User: An arginine on one of the target's helices meets two aspartates and a tyrosine from my antibody Fv. The target is a nucleotidyltransferase domain-containing protein from Chloroflexota.

Target: MTISEETLQSIVQRIVKEFKPQKIILFGSYARGEAKSSSDLDLVIIKDSNLPRTQRYAQVRRLFWGMGIPMDILVYTPQEFERYQSVPGSFTYTVTREGRVLYG

Starting design: VH: QVQLQESGPGLVKPSETLSLTCTVSGYSITISYYWNWIRQPFGKGLEWMGYIRSDGSTDFNPSLKNRVTISRDTSKNQFSLKLSSVTAADTAVYYCARQRPNGSLDYWGQGTTVTVSS VL: DIQMTQSPSSLSASVGDRVTITCRASQDIDDYLNWYQQKPGKAPKLLIYYSGLLASGVPSRFSGSGSGTDYTFTISSLQPEDIATYFCQQGFLYTTTFGGGTKLEIK

Here is the predicted structure of the unmutated complex.
């Protein structure tokens, strides 16, 4: 089953409360309104942090342990996201063009 | 669950066109991602050949781009490789694979061996 | 074109050893570096993506690190089932280049 807007907002609020990010961006098929039951929920999260990327990911992934929601999560600092944000063909350029800001 | 399967002739004569098809189940090739062809000569490394994106746009390895085309049949959820003017150097295992926007290749077909020989 | 230089091309290690494989990119790839395991006769399997994130179901003895142009893959304690060839792959700017591979054997 695809994830409802209500479930999506619940996910966003959980991340905001527990992780306190600067921004959350939805991208991929859910952002385009084209999601099907096999679609991952694709999220980019922007958070000031001195932690390695793997530890930032672990902090967010832990919030959804065992929920059975297929999710693709990447956590950037603002500086990391901005570095190639204006470069056509980069991932962060694509997220900027095609993504939907859910928070921030 | 997402599955990819290669199909096509295992033997192709020199100078002819190699033609392979990848059938995808469990995910529509038009929704998201990059749908790739990758080859591996026996006992050697992996060589990226090209992709077709969910929107139908393509890109190819510059060393092959004059010989390779990638197309799709969305009604069958398939994407296909054509490699023209083959030689013995094109003998390899050919894989199709799904690539996420972050660049990783998370699902692969089992591979199909293509031999180029008289 | 982004070239990937992977080393060593082969190595032999004992069960329980720490194994390290390196990849160097010809330019900064902003951590879009992935690692694959390939067993004989099988397709590659994604182990690590985005420099250091474990793919689903991958044992924690596998790890990755690095940034910019230099990346490292580690098996903390080698197991018999880890006999395989390992490849790095860059996915920066929607181009794809593989390292030459490292054939890992148990001695």
């Amino acid at each position: 089953m695809t994830i409802s807007e209500e479930t999506l907002q619940s996910i966003v609020q959980r991340i905001v409360k527990e992780f306190k990010p600067q921004k959350i961006i939805l991208f991929g098929s859910y952002a385009r309104g084209e999601a099907k039951s096999s679609s991952d929920l694709d999220l980019v999260i922007i958070k000031d942090s001195n932690l390695p990327r793997t530890q930032r990911y672990a902090q967010v992934r832990r919030l959804f342990w065992g929920m059975g929601i297929p999710m693709d999560i990447l956590v950037y600092t603002p500086q990391e996201f901005e570095r190639y944000q204006s470069v056509p063909g980069s991932f962060t350029y694509t997220v900027t063009r095609e993504g939907r800001v859910l928070y921030g | 669950q997402v599955q990819l399967q290669e199909s096509g002739p295992g033997l192709v004569k020199p100078s002819e066109t190699l033609s392979l098809t990848c059938t995808v189940s469990g995910y529509s090739i038009t929704i998201s991602y990059y749908w790739n062809w990758i080859r591996q000569p026996f006992g050697k490394g992996l060589e990226w050949m090209g992709y077709i994106r969910s929107d139908g746009s393509t890109d190819f390895n510059p060393s092959l781009k004059n010989r390779v085309t990638i197309s799709r049949d969305t009604s069958k959820n398939q994407f296909s490789l054509k490699l023209s003017s083959v030689t013995a150097a094109d003998t390899a295992v050919y894989y199709c694979a799904r690539q996420r926007p972050n660049g990783s290749l998370d699902y692969w077909g089992q591979g199909t061996t293509v031999t180029v020989s008289s | 074109d982004i070239q990937m230089t992977q080393s060593p091309s082969s190595l032999s290690a004992s069960v329980g050893d720490r194994v390290t494989i390196t990849c160097r990119a010809s330019q900064d790839i902003d951590d879009y570096l992935n690692w694959y395991q390939q067993k004989p006769g099988k397709a590659p399997k994604l182990l690590i993506y985005y420099s250091g994130l474990l793919a689903s179901g991958v044992p924690s003895r596998f790890s990755g690190s690095g940034s910019g142009t230099d990346y490292t893959f580690t098996i903390s304690s080698l197991q018999p089932e880890d006999i395989a060839t390992y490849f790095c792959q860059q996915g920066f700017l929607y181009t794809t280049t593989f390292g030459g591979g490292t054939k890992l054997e148990i001695k």

How do they fit together?

Expert: All structures here are predicted, and the binding outcomes are computed from them, not measured. Numbering is sequential along each chain; H: and L: mark the antibody's heavy and light chains, and target residues have no prefix.

That arginine is Arg53. The light chain covers it along with Leu74, Tyr76 and Tyr84, while the heavy chain reaches the acidic cluster of Asp40, Asp42 and Asp72.

User: What happens with H:R100Y, L:D30V and L:G52S?

Expert: Predicted affinity falls sharply. Originally, H:Arg100 forms salt bridges with all three clustered aspartates, L:Asp30 pairs with Arg53, and L:Gly52 grazes Thr54. The mutant cannot be placed reliably, so its contacts are unknown, though removing two complementary charges is a plausible cause. The starting design remains the current lead.

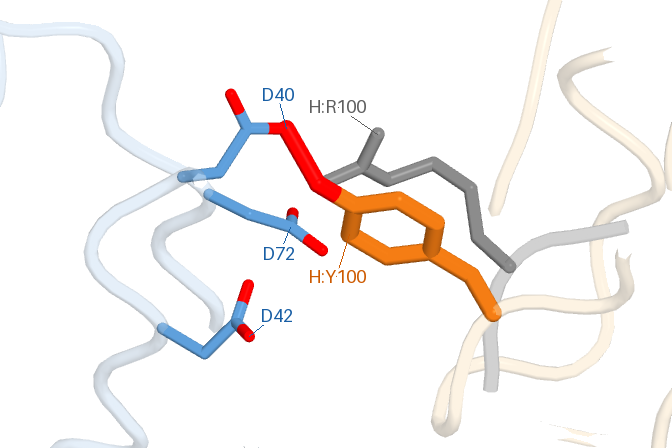
H:R100Y is shown beside Asp40, Asp42 and Asp72, with the old side chain gray, the new one orange and target residues blue. These views use one predicted model apiece and draw its polar contacts as dashes; only those that persist from model to model count as bonds in the text.

User: What about L:Y50W with L:G52Q?

Expert: This design comes out behind in the prediction. L:Trp50 keeps the tyrosine's packing against Arg53, Leu74 and Tyr76 and adds Val75, but loses its hydrogen bonds to Arg53 and Tyr76. L:Gln52 now rests on Thr54. Here, extra packing may not repay the lost bonds, although either mutation could be responsible.

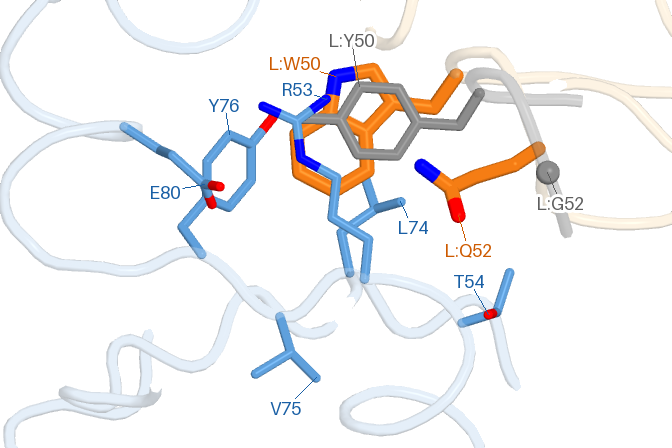
L:Y50W and L:G52Q appear with Arg53, Thr54, Leu74, Val75 and Tyr76.

User: And L:Y94F alone?

Expert: It is predicted to destabilize the complex greatly. L:Tyr94 lies against Gly89, whereas phenylalanine only brushes Gly89, Phe91 and Thr94. That modest loosening does not explain so large an effect.

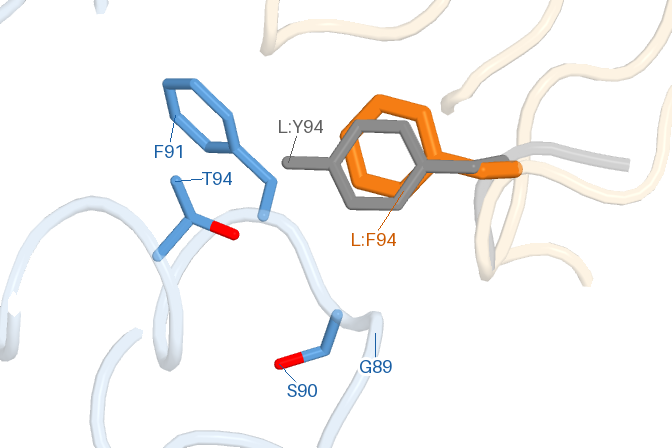
L:Y94F is drawn with Gly89, Ser90, Phe91 and Thr94.

User: How do H:S28D, L:D28E and L:D30S fare?

Expert: They come out far behind in the prediction. H:Ser28 has no stable contact to lose, but L:Asp28 pairs with Arg83 and hydrogen-bonds to Tyr84, and L:Asp30 pairs with Arg53. Lengthening one acid and removing the other may disrupt this network; the mutant's modelled position is too uncertain to tell.

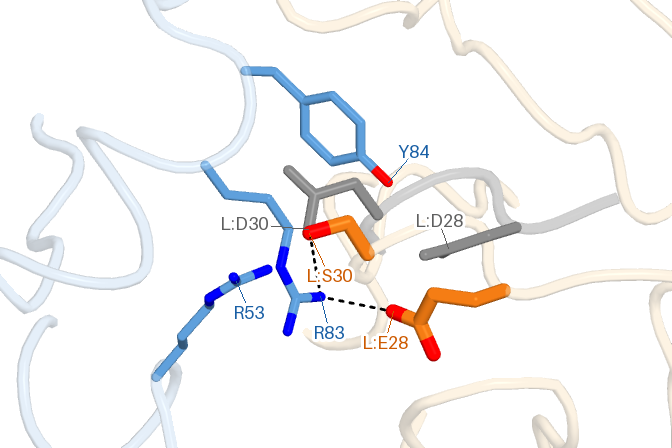
L:D30S and L:D28E are shown with Arg53, Arg83 and Tyr84.

User: What does H:N102Q do?

Expert: Predicted affinity rises. H:Asn102 only skims Asp72, Leu74 and Phe91, while glutamine hydrogen-bonds to Asp72 and packs against the other two. Its extra methylene probably supplies the reach. Elsewhere, H:Ser32 gains a hydrogen bond to Arg32. This design becomes the current lead.

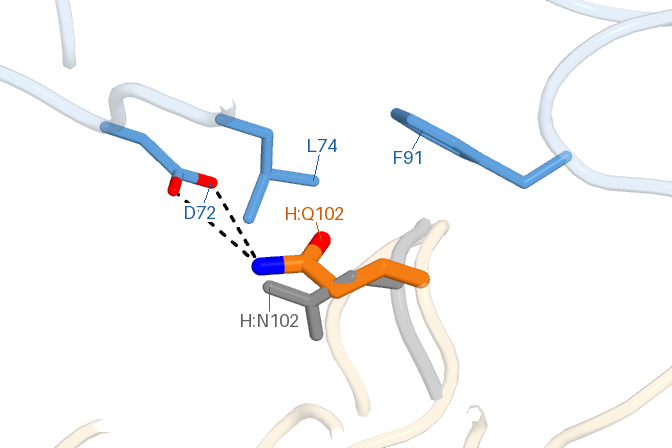
H:N102Q appears among Asp72, Leu74 and Phe91.

User: What if L:Y50R is added?

Expert: Predicted affinity falls. Like the tyrosine, L:Arg50 contacts Arg53 and Leu74 and hydrogen-bonds to Tyr76. However, it loses the hydrogen bond to Arg53 and puts a positive charge close to it, which suggests repulsion. The current lead is unchanged.

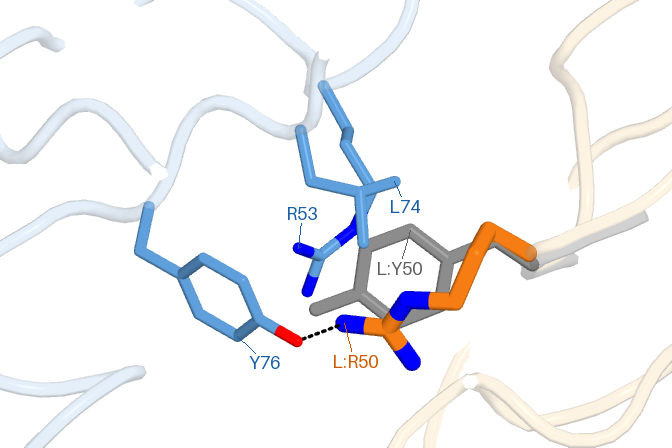
L:Y50R is drawn beside Arg53, Leu74 and Tyr76.

User: And L:Y50R together with L:L53F and L:T95A?

Expert: The combination comes out ahead in the prediction. L:Phe53 keeps the leucine's contacts with Thr54 and Tyr57 and adds Arg53; aromatic rings generally suit arginine's flat, charged end. L:Arg50 now packs only against Leu74, and L:Ala95, like the threonine, makes no lasting contact.

Relative to the current lead, L:Asp30 gains a salt bridge and backbone hydrogen bond with Arg53, while H:Arg100 loses Asp42 and H:Gln102 loses Phe91. The two accompanying mutations apparently offset the arginine's cost, though their shares cannot be separated. All three carry forward.

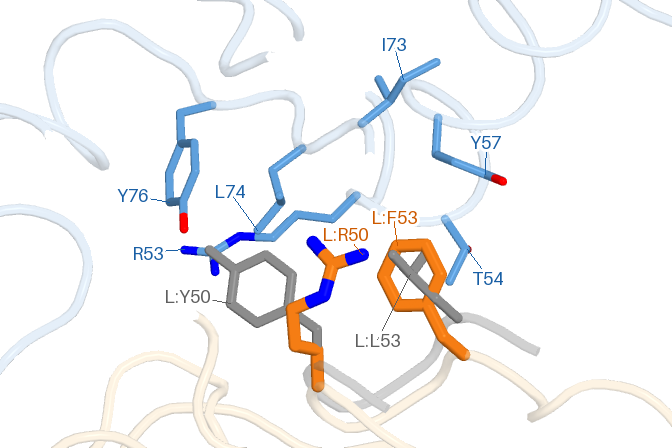
L:L53F and L:Y50R appear with Arg53, Thr54, Tyr57, Leu74 and Tyr76.

User: How about L:D30Y, L:D31W and L:R50L?

Expert: They are predicted to destabilize the complex severely. L:Tyr30 lies against Arg83 and Tyr84 but lacks the aspartate's salt bridges to Arg53 and Arg83. L:Trp31 extends beyond Arg53 to Tyr76, Glu80 and Tyr84, and L:Leu50 keeps Leu74 while adding a backbone hydrogen bond to Arg53. H:Gln102 loses its bond to Asp72. Added bulk seems a poor substitute for these polar pairings.

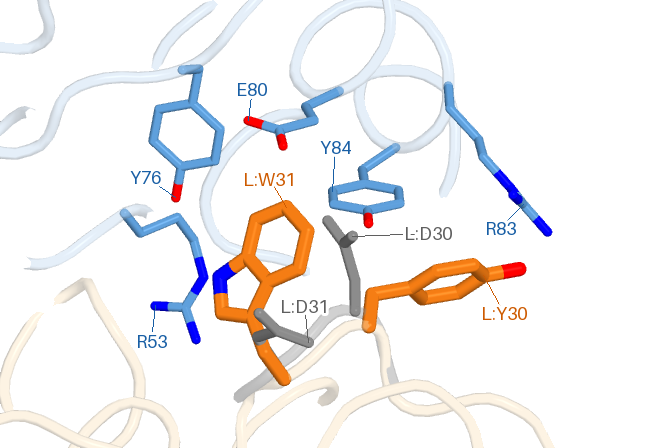
L:D30Y and L:D31W are shown with Arg53, Tyr76, Glu80, Arg83 and Tyr84.

User: What comes of H:S32W, L:D30E and L:D31W?

Expert: Predicted affinity falls steeply. Both tryptophans add packing, H:Trp32 against Gly28 and Arg32, and L:Trp31 against Tyr76 and Glu80. L:Glu30 retains the charge and the Tyr84 contact, yet loses both salt bridges and the backbone hydrogen bond. Side-chain length may therefore matter there, though the tryptophans could also contribute.

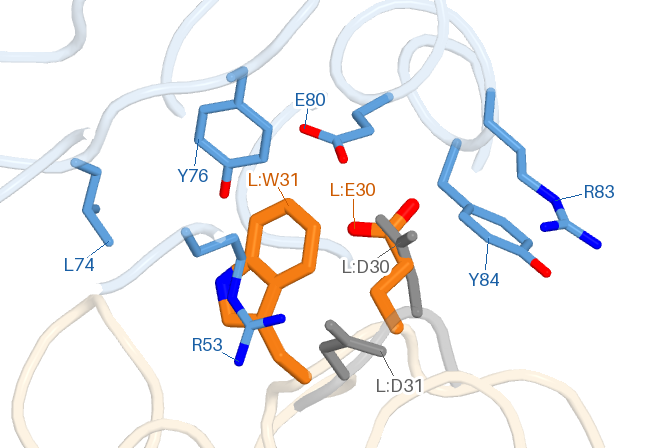
L:D30E and L:D31W are drawn near Arg53, Tyr76, Glu80, Arg83 and Tyr84.

User: What does L:T96A do?

Expert: It comes out far behind in the prediction. Neither threonine nor alanine consistently touches the target, so contacts offer no explanation. The threonine might support the shape of its loop.

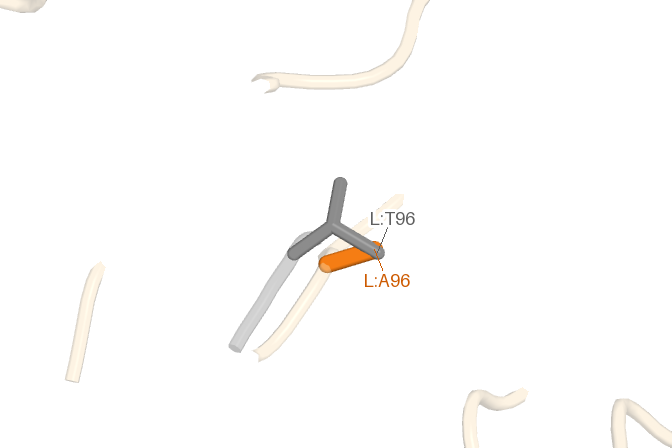
L:T96A is shown with no target residue near enough to draw.

User: And H:Y27L with L:F92S?

Expert: The pair is predicted to destabilize the complex substantially. H:Tyr27 rests on Ser38, which leucine hardly reaches. L:Phe92 spans Tyr84, Val87 and Ser90, whereas serine keeps only Tyr84. H:Ile31 also loses its backbone hydrogen bond to Arg32, although L:Asp28 gains a salt bridge with Arg83. Losing the coverage of two rings is a likely cost.

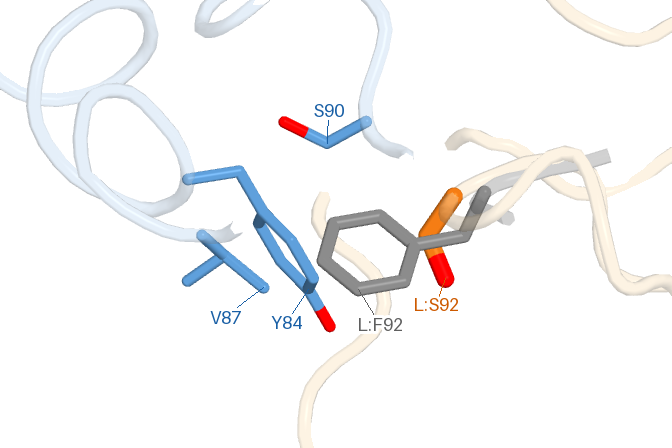
L:F92S appears beside Tyr84, Val87 and Ser90.

User: How do L:D31E and L:Y94P fare?

Expert: They are predicted to stabilize the complex. In the current lead, L:Asp31 simply packs against Arg53; the longer glutamate adds a salt bridge. L:Pro94 stays against Gly89 but gives up the backbone hydrogen bond to it and the Ser90 contact. H:Gln102 regains Phe91. Better charge pairing, a stiffer loop or both could account for the gain, and both mutations join the current lead.

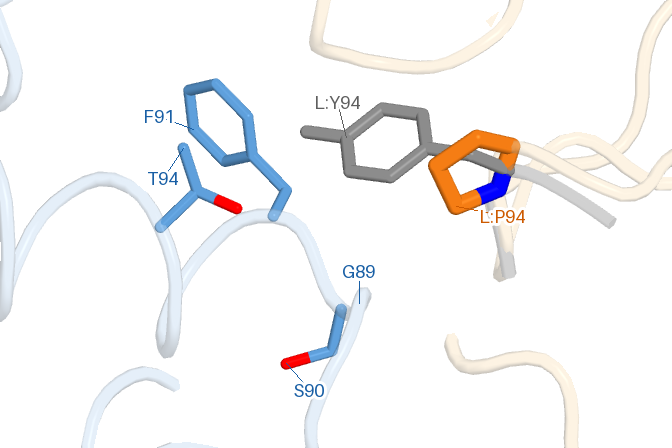
L:Y94P is shown with Gly89, Ser90, Phe91 and Thr94.

User: What about H:P101L, L:E31D and L:F53L?

Expert: This design comes out behind in the prediction. H:Leu101 adds Phe27 to the proline's Phe91 contact, and L:Asp31 keeps the salt bridge, but L:Leu53 no longer reaches Arg53. L:Arg50 now sits close to that like charge, and hydrogen bonds to Arg32, Arg53 and Asp72 disappear. This fits a role for the ring beside Arg53 without isolating it.

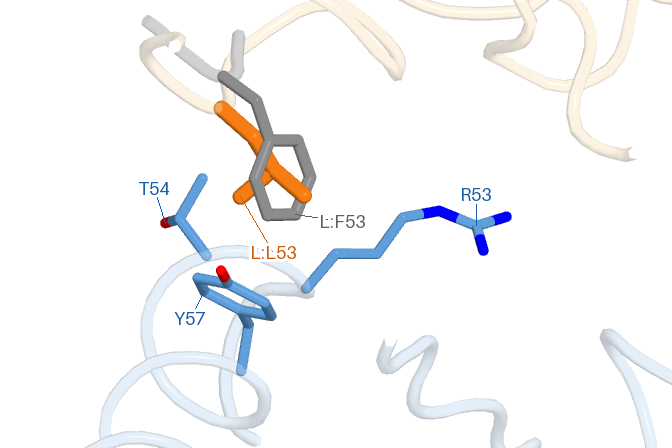
L:F53L is drawn with Arg53, Thr54 and Tyr57.

User: And L:F92L alone?

Expert: Predicted affinity falls. Leucine holds Tyr84 but loses Ser90, suggesting that the ring spans this surface better. Indirect changes may matter too, as L:Arg50 leaves Leu74 and approaches Arg53.

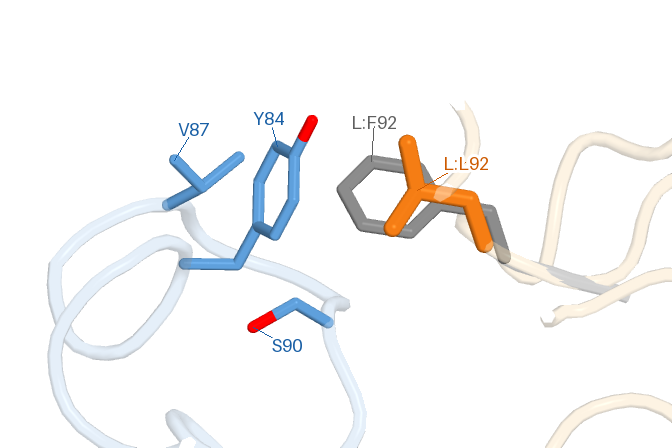
L:F92L is shown near Tyr84, Val87 and Ser90.

User: What happens with H:I31T, L:Y32V and L:F92Y?

Expert: They come out far behind in the prediction. H:Thr31 keeps the backbone hydrogen bond to Arg32 but loses Lys36. L:Tyr32 hydrogen-bonds to Tyr76 and lies against Phe91, and valine does neither. L:Tyr92 preserves the phenylalanine's contacts, so the other two mutations are likelier causes. L:Arg50 again comes close to Arg53.

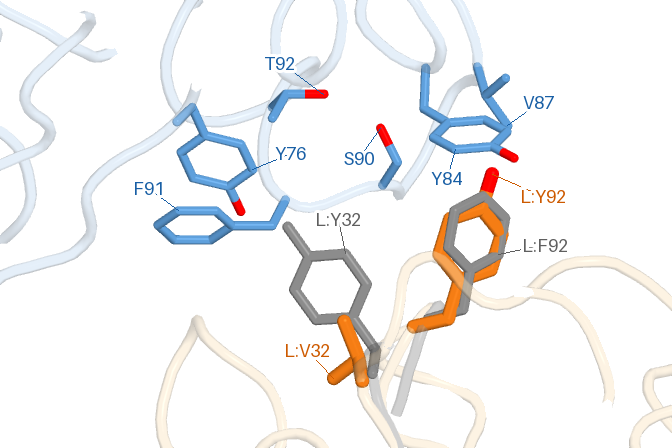
L:F92Y and L:Y32V appear with Tyr76, Tyr84, Ser90 and Phe91.

User: Which design is best overall?

Expert: The one carrying H:N102Q, L:D31E, L:Y50R, L:L53F, L:Y94P and L:T95A. It comes out far ahead of the start in the prediction, with a confidently modelled interface.

Final design: VH: QVQLQESGPGLVKPSETLSLTCTVSGYSITISYYWNWIRQPFGKGLEWMGYIRSDGSTDFNPSLKNRVTISRDTSKNQFSLKLSSVTAADTAVYYCARQRPQGSLDYWGQGTTVTVSS VL: DIQMTQSPSSLSASVGDRVTITCRASQDIDEYLNWYQQKPGKAPKLLIYRSGFLASGVPSRFSGSGSGTDYTFTISSLQPEDIATYFCQQGFLPATTFGGGTKLEIK

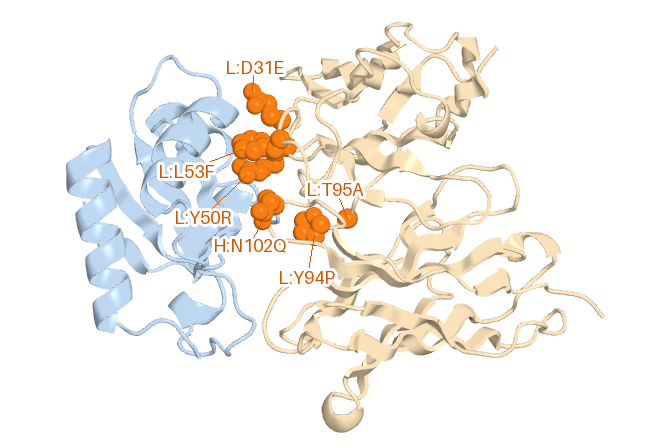
The whole final complex shows the target in pale blue and the binder in pale orange, with side chains that differ from the start as orange spheres.

User: So what does this target want from a binder?

Expert: The predictions favor complementary charges on two patches. Asp40 and Asp72 take the positive H:Arg100, with H:Gln102 reaching Asp72 and Phe91; that glutamine is the only gain traced to a single mutation. Arg53 takes the acidic L:Asp30 and L:Glu31, with the aspartate also pairing with Arg83.

Around those charges, the favored design places aromatic rings: L:Phe53 against Arg53, Thr54 and Tyr57, L:Tyr32 against Tyr76 and Phe91, and L:Phe92 across Tyr84 and Ser90. Most of this evidence comes from combined mutations.

The predictions disfavor designs that replace L:Asp30 or H:Arg100, put tryptophan at L:31, shrink those rings, or crowd Arg53 with another positive charge. They also argue against L:Y94F and L:T96A, whose large predicted costs would be hard to guess from contacts alone.